Interface mutations in a minibinder designed against a gammaproteobacterial orphan protein

The target was an orphan protein from Gammaproteobacteria, or possibly one domain of it: MNSQQKSECPSFPAFPQSLNPIKKLKQRFKELWAQLDTLESTKKIVTGSLGQREVIDTGMFTSWKVKVKNLLVIACGENSQHFKAFIEGEKPSSMESEYSIKKRLGAIFEAAKEDFEGGYLVSLKQLVQAEFFESELEQAEELLNNKRWDIQIFFN

The starting design was a 68-residue minibinder: MVRKLKRIGQLLLKILRGEPFSAEDMREFMSLIRQVKNSKEGRRIVMDMLDAVVAQDIEELERITNAL

Predicted complex (target, then binder):
């Protein structure tokens, strides 16, 4: 295959650009997932008047929560169940430690990461559908290419 | 044509199995898609593969790929 044709893809100017934002979001999910391991490593047992409890670095946890919320808004939308579950999940229950909250939020984040990766698969299918759709409309292609082909495709 | 379709299926299996999927793999995948896009049967087979991918159905994708 001619690499120039693949890298530039002049017939489909939006498709290679559409994949780059998804790759950046996937990388961000991986980074924040790895930061959960780092946060876990800050766990300590602290002895107080009511016995022992597990604590984690509060500053690191707060930073992680903010970064995850921003990612979930961008990747899933602020009306998504993942974002809503995360917002609800960060509220402590009676006498709940930050470590317990971190475990719950980690599970919510993992679910969002897995669903995002499934949404990437749907996006891959749609990209291929667009390639195939152009082949079926080549007769009208010259007129439609002047009007931005993407505008006239319904991906659903 | 059959070899190209089988390679497409193998690349998609790589994705579903969680194997590393490089920028080179993605370029090869799209190149193969463009090479088969003018075949009605090729498009049908690829779409069946992609339906299995979206469903995360490794067994169905293997069946389609191995039948080629």
């Amino acid at each position: 295959m001619n690499s120039q044709q693949k890298s530039e893809c002049p017939s489909f100017p939006a498709f290679p650009q559409s994949l780059n934002p998804i790759k950046k979001l996937k990388q961000r999910f991986k980074e924040l997932w790895a930061q959960l391991d780092t946060l876990e490593s800050t766990k300590k047992i602290v002895t107080g008047s009511l016995g022992q409890r597990e604590v984690i670095d509060t500053g690191m946890f707060t930073s992680w929560k903010v970064k995850v919320k921003n990612l979930l808004v961008i990747a899933c939308g602020e009306n998504s169940q993942h974002f809503k579950a995360f917002i609800e999940g960060e509220k402590p229950s009676s006498m709940e430690s930050e470590y317990s909250i971190k475990k719950r939020l980690g599970a919510i984040f993992e679910a969002a990461k897995e669903d995002f990766e499934g949404g990437y698969l749907v996006s891959l299918k749609q990209l291929v559908q667009a390639e195939f759709f152009e082949s079926e409309l080549e007769q009208a292609e010259e007129l439609l290419n002047n009007k931005r082909w993407d505008i006239q495709i319904f991906f659903n | 044509m059959v070899r190209k379709l089988k390679r497409i299926g193998q690349l998609l299996l790589k994705i579903l199995r969680g194997e590393p999927f490089s920028a080179e793999d993605m370029r090869e995948f799209m190149s193969l898609i463009r090479q088969v896009k003018n075949s009605k049967e090729g498009r049908r087979i690829v779409m069946d593969m992609l339906d299995a991918v979206v469903a995360q159905d490794i067994e169905e994708l293997e069946r389609i790929t191995n039948a080629l």

The site was helical, spanning target residues L19 to K30 and G118 to E136. The binder's second and third helices lay across target L121, L124, V128 and F132, with salt bridges to target K125 and E131 alongside. The structures were modelled, and every effect on binding is a prediction rather than a measurement. Each variant was compared with the incumbent, the best design up to that point.

The first mutation, L50→E, replaced a third-helix leucine that packed against target K125 and V128. The variant was predicted to be much the weaker binder, and the starting design stayed. No reliable binding pose emerged, plausibly because a carboxylate is costly to bury against valine.

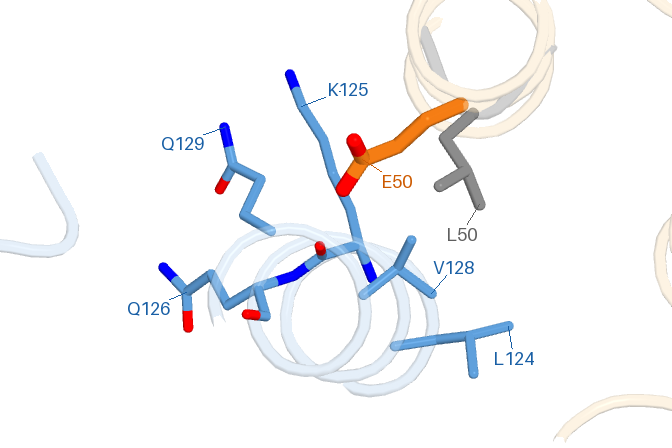
L50→E near target K125 and V128, overlaid on the earlier pose, with the old side chain gray, the new one orange and target residues blue. These views use one predicted model apiece and draw its polar contacts as dashes; the text goes by what most predictions agree on, which may be fewer bonds.

The next variant combined A23→D, K37→A and N38→G. In the second helix, K37 had paired with target E131 and leaned on target F132, while A23 and the loop residue N38 had no stable partners. Carrying these mutations, the binder was predicted to bind more strongly, and it became the incumbent. D23 paired with target K23, A37 kept only the F132 contact, G38 grazed target S135 and Q139, and binder L16 reached target L121. The new charge pair may have helped, but no mutation could be credited alone.

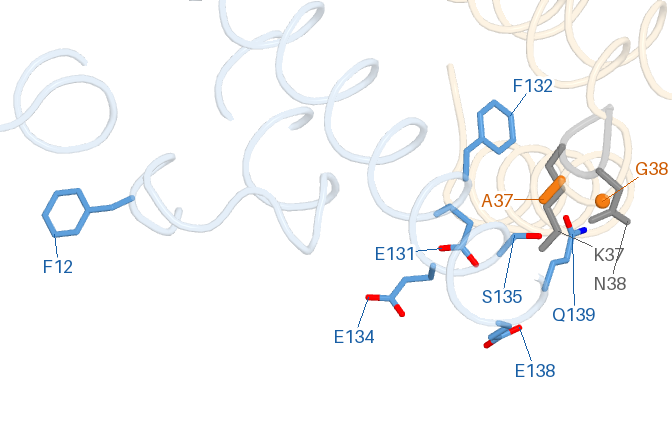
K37→A and N38→G near target E131, F132 and S135.

P20→D altered a loop proline with no steady target contact. Introducing it raised the predicted affinity, and it was carried forward. D20 formed a salt bridge with target K30, suggesting that the lysines on this flank welcomed acidic partners.

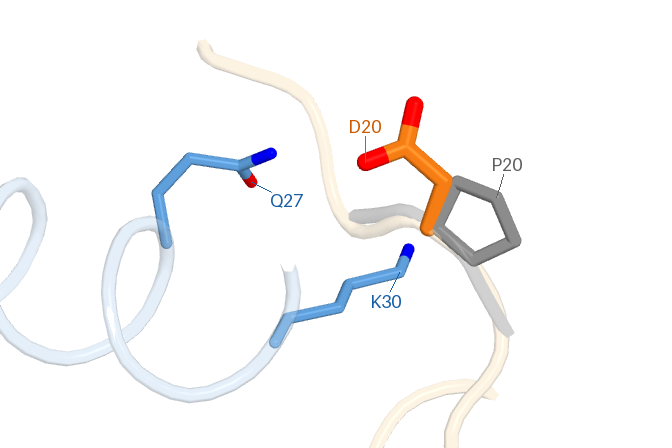
P20→D near target Q27 and K30, with the old binder overlaid on the new pose.

R43→H changed a third-helix arginine that lay against target F132 and now also paired with target E136. In silico, affinity declined relative to the incumbent. The shorter, largely neutral histidine kept only F132. Farther away, binder D20 switched from target K30 to K23, and binder D23 lost its salt bridge, so the cost may not have been local.

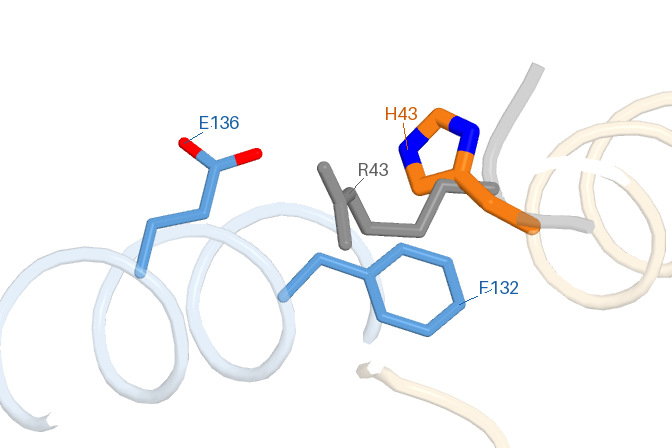
R43→H beside target F132 and E136.

The L50→I variant swapped the leucine on target K125 and V128 for its isomer. It was predicted to be the weaker binder. Isoleucine reached the same residues, but binder D20 lost target K30. Branching close to the backbone may have shifted the packing, implying that shape mattered here as well as hydrophobicity.

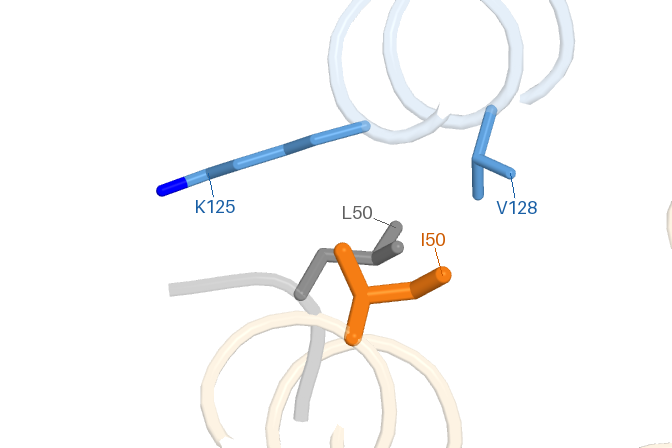
L50→I against target K125 and V128.

L16→F, S22→A and M30→V came together. First-helix L16 had contacted target L121, loop residue S22 had brushed target K23, and second-helix M30 had rested on target L127 and E131. With these mutations, the binder was expected to be far weaker than the incumbent. F16 and A22 found no stable partners, V30 only grazed target P16, and binder D20 and Q56 lost their contacts. Valine was perhaps too short to replace methionine, though its share of the loss was unknown.

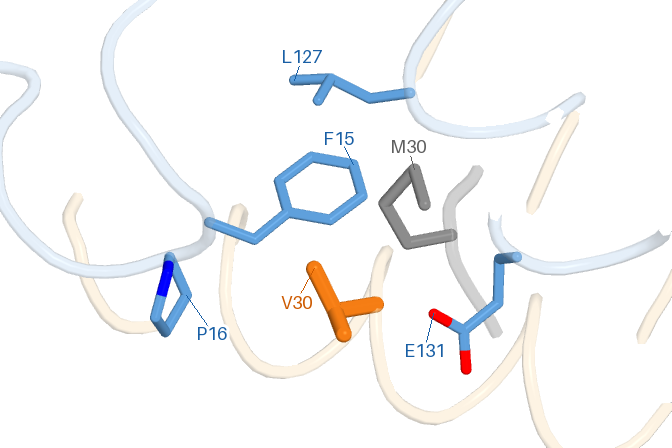
M30→V near target P16, L127 and E131.

Another variant joined D23→E and S31→K in the second helix with D48→K in the third. Only D23 had engaged the target, through its salt bridge to K23. Introducing the set lowered the computed affinity. E23 lay against target S18, neither new lysine made steady contact, and binder D20 moved from target K30 to K23. Both the longer acid and the added positive charge could have disturbed the pairing with target lysines.

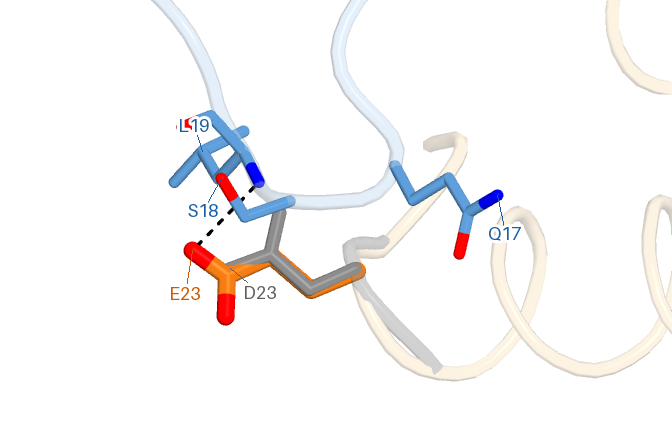
D23→E near target Q17, S18 and L19, with the old binder overlaid on the new pose.

I33→R changed a second-helix residue nestled among target V128, E131 and F132. Modelled affinity fell below the incumbent's. Arginine kept these neighbours and added a salt bridge to E131, while binder D20 lost target K30. The new pair apparently did not repay placing a charge in a largely hydrophobic patch.

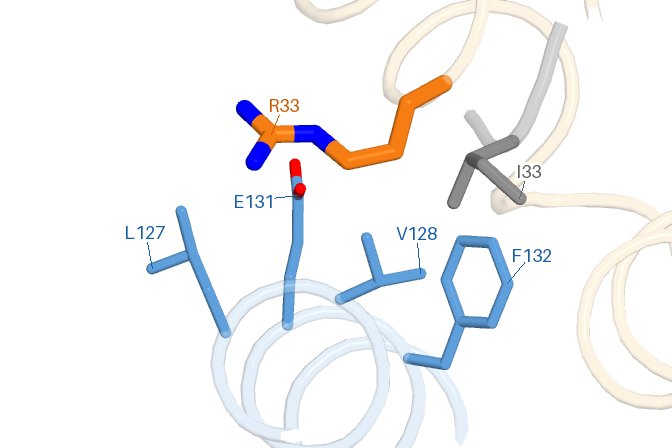
I33→R among target V128, E131 and F132.

The M47→W variant replaced a third-helix methionine spanning target K125, Q129 and F132. It was predicted to be neither stronger nor weaker, and was not adopted. Tryptophan retained only F132, and binder R43 packed less against target E136. The broad ring may have compensated for the lost contacts.

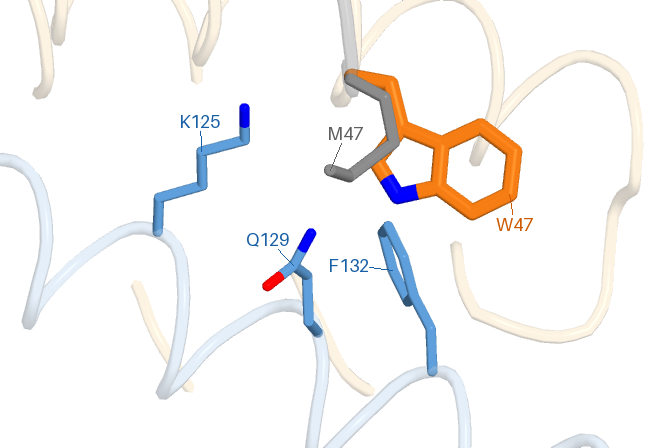
M47→W near target K125, Q129 and F132.

V46→W enlarged the neighbouring valine, which also touched target F132. Carrying it, the binder was predicted to be much weaker than the incumbent. It could not be placed on the target with confidence, suggesting that this position had no room for so large a ring.

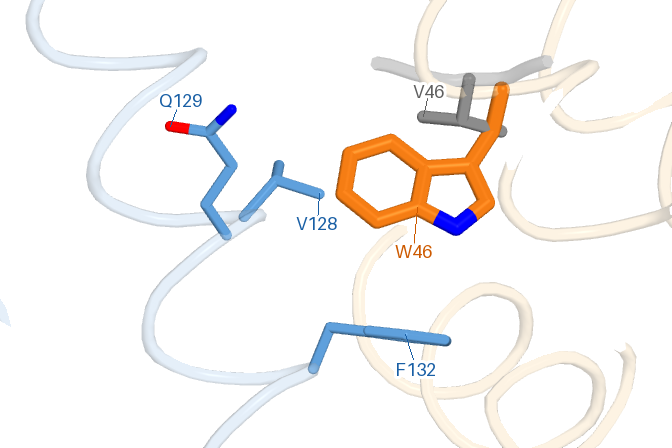
V46→W near target V128, Q129 and F132.

E19→R reversed the charge of a loop residue with no lasting target contact. The mutation left predicted affinity about the same and was not retained. Arginine likewise found no partner, so this side chain presumably faced solvent.

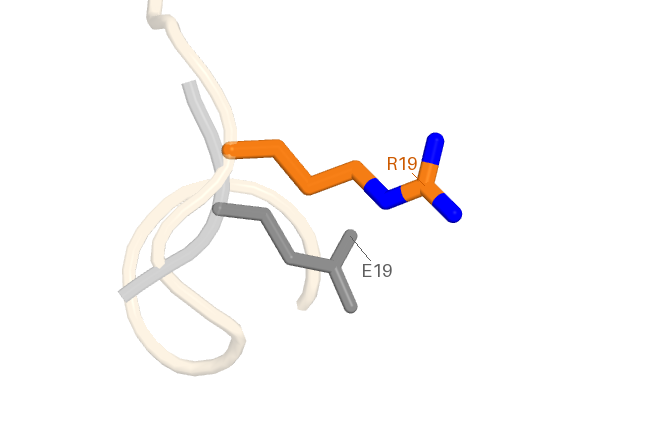
E19→R, with no target residue close enough to be drawn.

I15→F enlarged a first-helix residue that only skimmed target L121 and L124. In silico, affinity declined. Phenylalanine packed against both leucines and target Y120, but binder D20 lost target K30. The extra bulk may have displaced the nearby loop, offsetting the added packing.

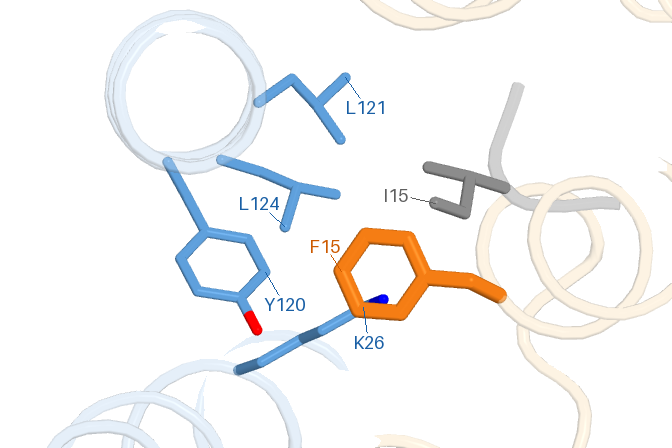
I15→F beside target Y120, L121 and L124.

The next variant comprised M26→W, A37→V and R43→V. Second-helix M26 had lightly touched target L19, Y120 and L124, A37 and R43 had flanked target F132, and R43 had paired with target E136. It was predicted to be the weaker binder. W26 spread across target P16, S18, L19, L124 and L127, and both valines touched F132, with V37 also reaching target S135. However, the salt bridges of binder residues 20, 23 and 43 disappeared, which may have outweighed the broader packing.

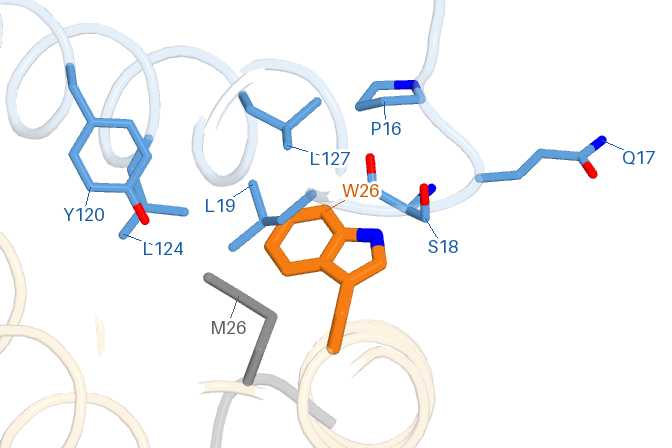
M26→W among target P16, S18, L19, L124 and L127.

D20→E, F29→R and M47→E were made together. D20 had paired with target K30, second-helix F29 had covered target L124 and V128, and M47 had spanned target K125, Q129 and F132. So altered, the binder was expected to bind less strongly. E20 merely brushed target Q27, R29 kept only L124, and E47 kept only F132, although the backbone of binder G18 gained a hydrogen bond to K30. Charging two hydrophobic positions and losing the salt bridge were both plausible costs.

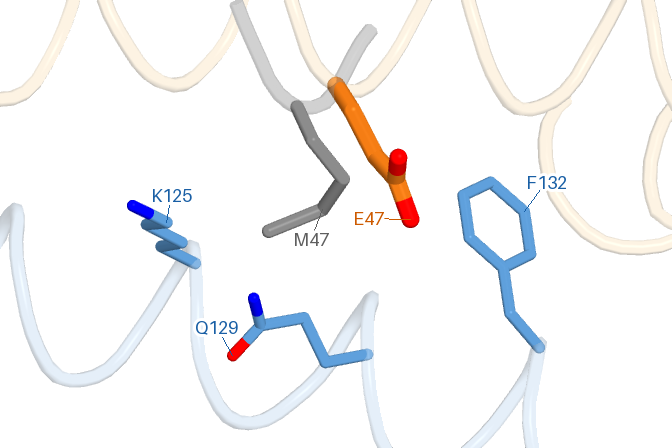
M47→E near target K125, Q129 and F132.

F21→E replaced a loop phenylalanine in marginal contact with target K23. Introducing it greatly raised the predicted affinity, making this variant the incumbent. E21 packed against target K23 and Y120, formed a salt bridge with target K26 and hydrogen-bonded to Y120. Binder G18 also bonded through its backbone to target K30, and binder M26 settled against target K23. An underused ring had given way to an acid matching both a lysine and a tyrosine hydroxyl, which probably anchored the loop.

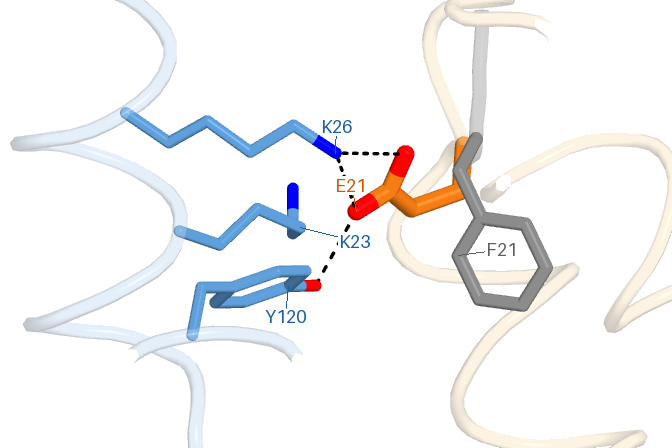
F21→E among target K23, K26 and Y120.

R43→N revisited the arginine touching target F132 and paired with target E136. Computed affinity was on par with the incumbent's, and arginine stayed. Asparagine kept F132 but lost the salt bridge. That bridge thus seemed dispensable, at least with E21 present, and its loss alone was an unlikely explanation for the histidine result.

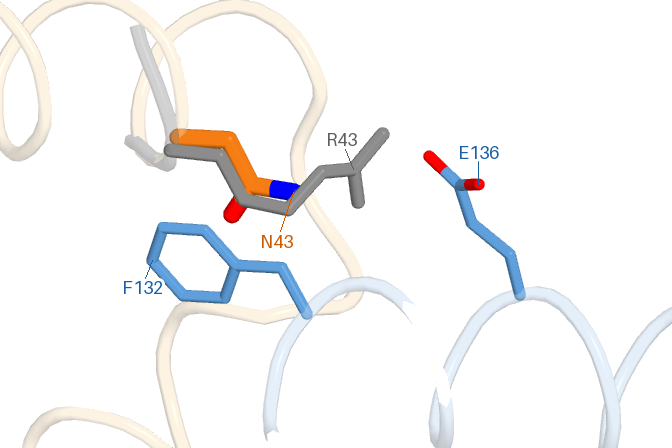
R43→N beside target F132 and E136.

A further variant carried E21→F, G38→N and A55→R. E21 had engaged target K23, K26 and Y120, G38 had grazed target S135, and third-helix A55 had no steady partner. It was predicted to be by far the weaker binder. N38 hydrogen-bonded to S135, but F21 and R55 made no stable contact, and binder G18 and D20 both released target K30. Losing E21 was the likeliest cause, since the opposite mutation had been tested alone.

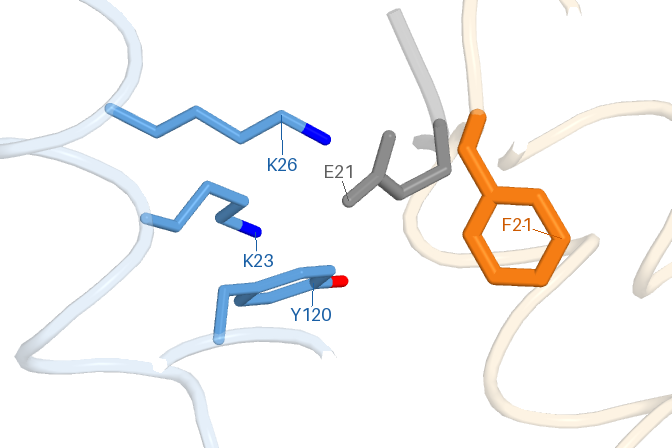
E21→F near target K23, K26 and Y120.

E21→V was combined with R43→K and V46→I, changing the glutamate held by target K26 and Y120 and two residues on target F132. With these, the binder was expected to be much weaker than the incumbent. K43 and I46 preserved their predecessors' contacts, including the bridge from position 43 to target E136, whereas V21 made only a backbone hydrogen bond to target K23. This again implicated the missing carboxylate, though crowding by I46 could not be excluded.

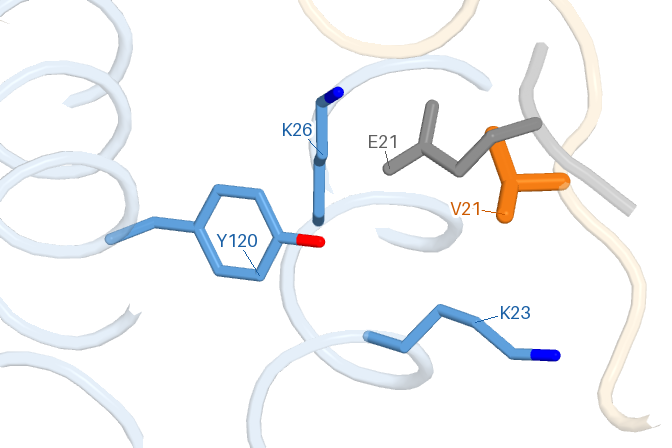
E21→V near target K23, K26 and Y120.

D20→I, F29→M and R43→V replaced residues engaging target K30, target L124 and V128, and target F132 and E136, respectively. Introducing them lowered the predicted affinity. I20 lay against target Q27, M29 retained only L124, and V43 only F132. Given the asparagine result at 43, losing the K30 pair or the V128 packing seemed the likelier cost, but the effects were not separated.

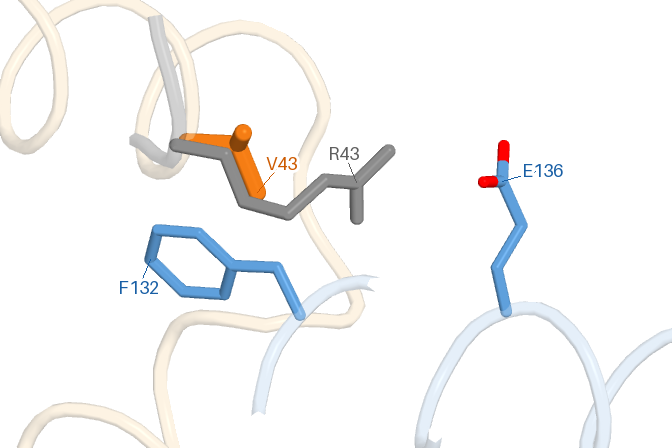
R43→V beside target F132 and E136.

The best design overall carried P20→D, F21→E, A23→D, K37→A and N38→G. Its interface was modelled with confidence, and it was predicted to bind far more strongly than the starting design: MVRKLKRIGQLLLKILRGEDESDEDMREFMSLIRQVAGSKEGRRIVMDMLDAVVAQDIEELERITNAL

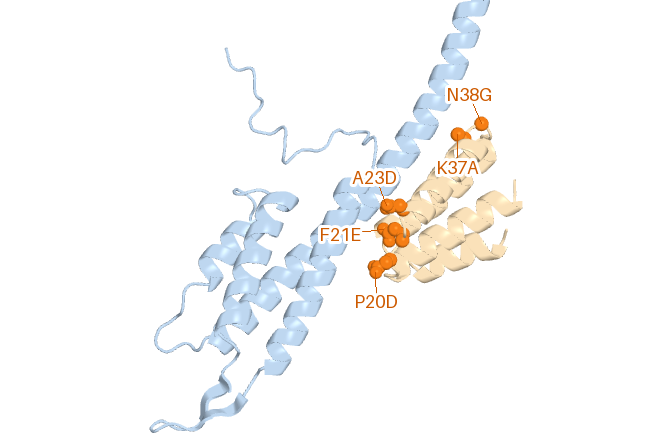
The final complex, with the target pale blue, the binder pale orange and side chains that differ from the start as orange spheres.

The predictions favored a close-fitting hydrophobic core with an acidic flank. On the flank, they favored binder E21 against target K26 and Y120, and D20 against target K30, whose pairing was lost in many variants predicted to be weaker. Binder D23 complemented target K23, although it was never tested alone.

In the core, they favored retaining binder F29, M30, I33, V46 and L50 over target L124, L127, V128 and F132, with leucine preferred to isoleucine at 50. Binder V53, V54 and Q56 near target L121 and V122, and the salt bridges from binder R34 to target E131 and binder D51 to target K125, persisted but were never mutated. Binder positions 19, 43 and 47 tolerated arginine, asparagine and tryptophan, respectively. The predictions disfavored charge at 33 or 50, large rings at 15 or 46, histidine at 43, and added packing that came at the expense of the acidic loop's hold on the target's lysines.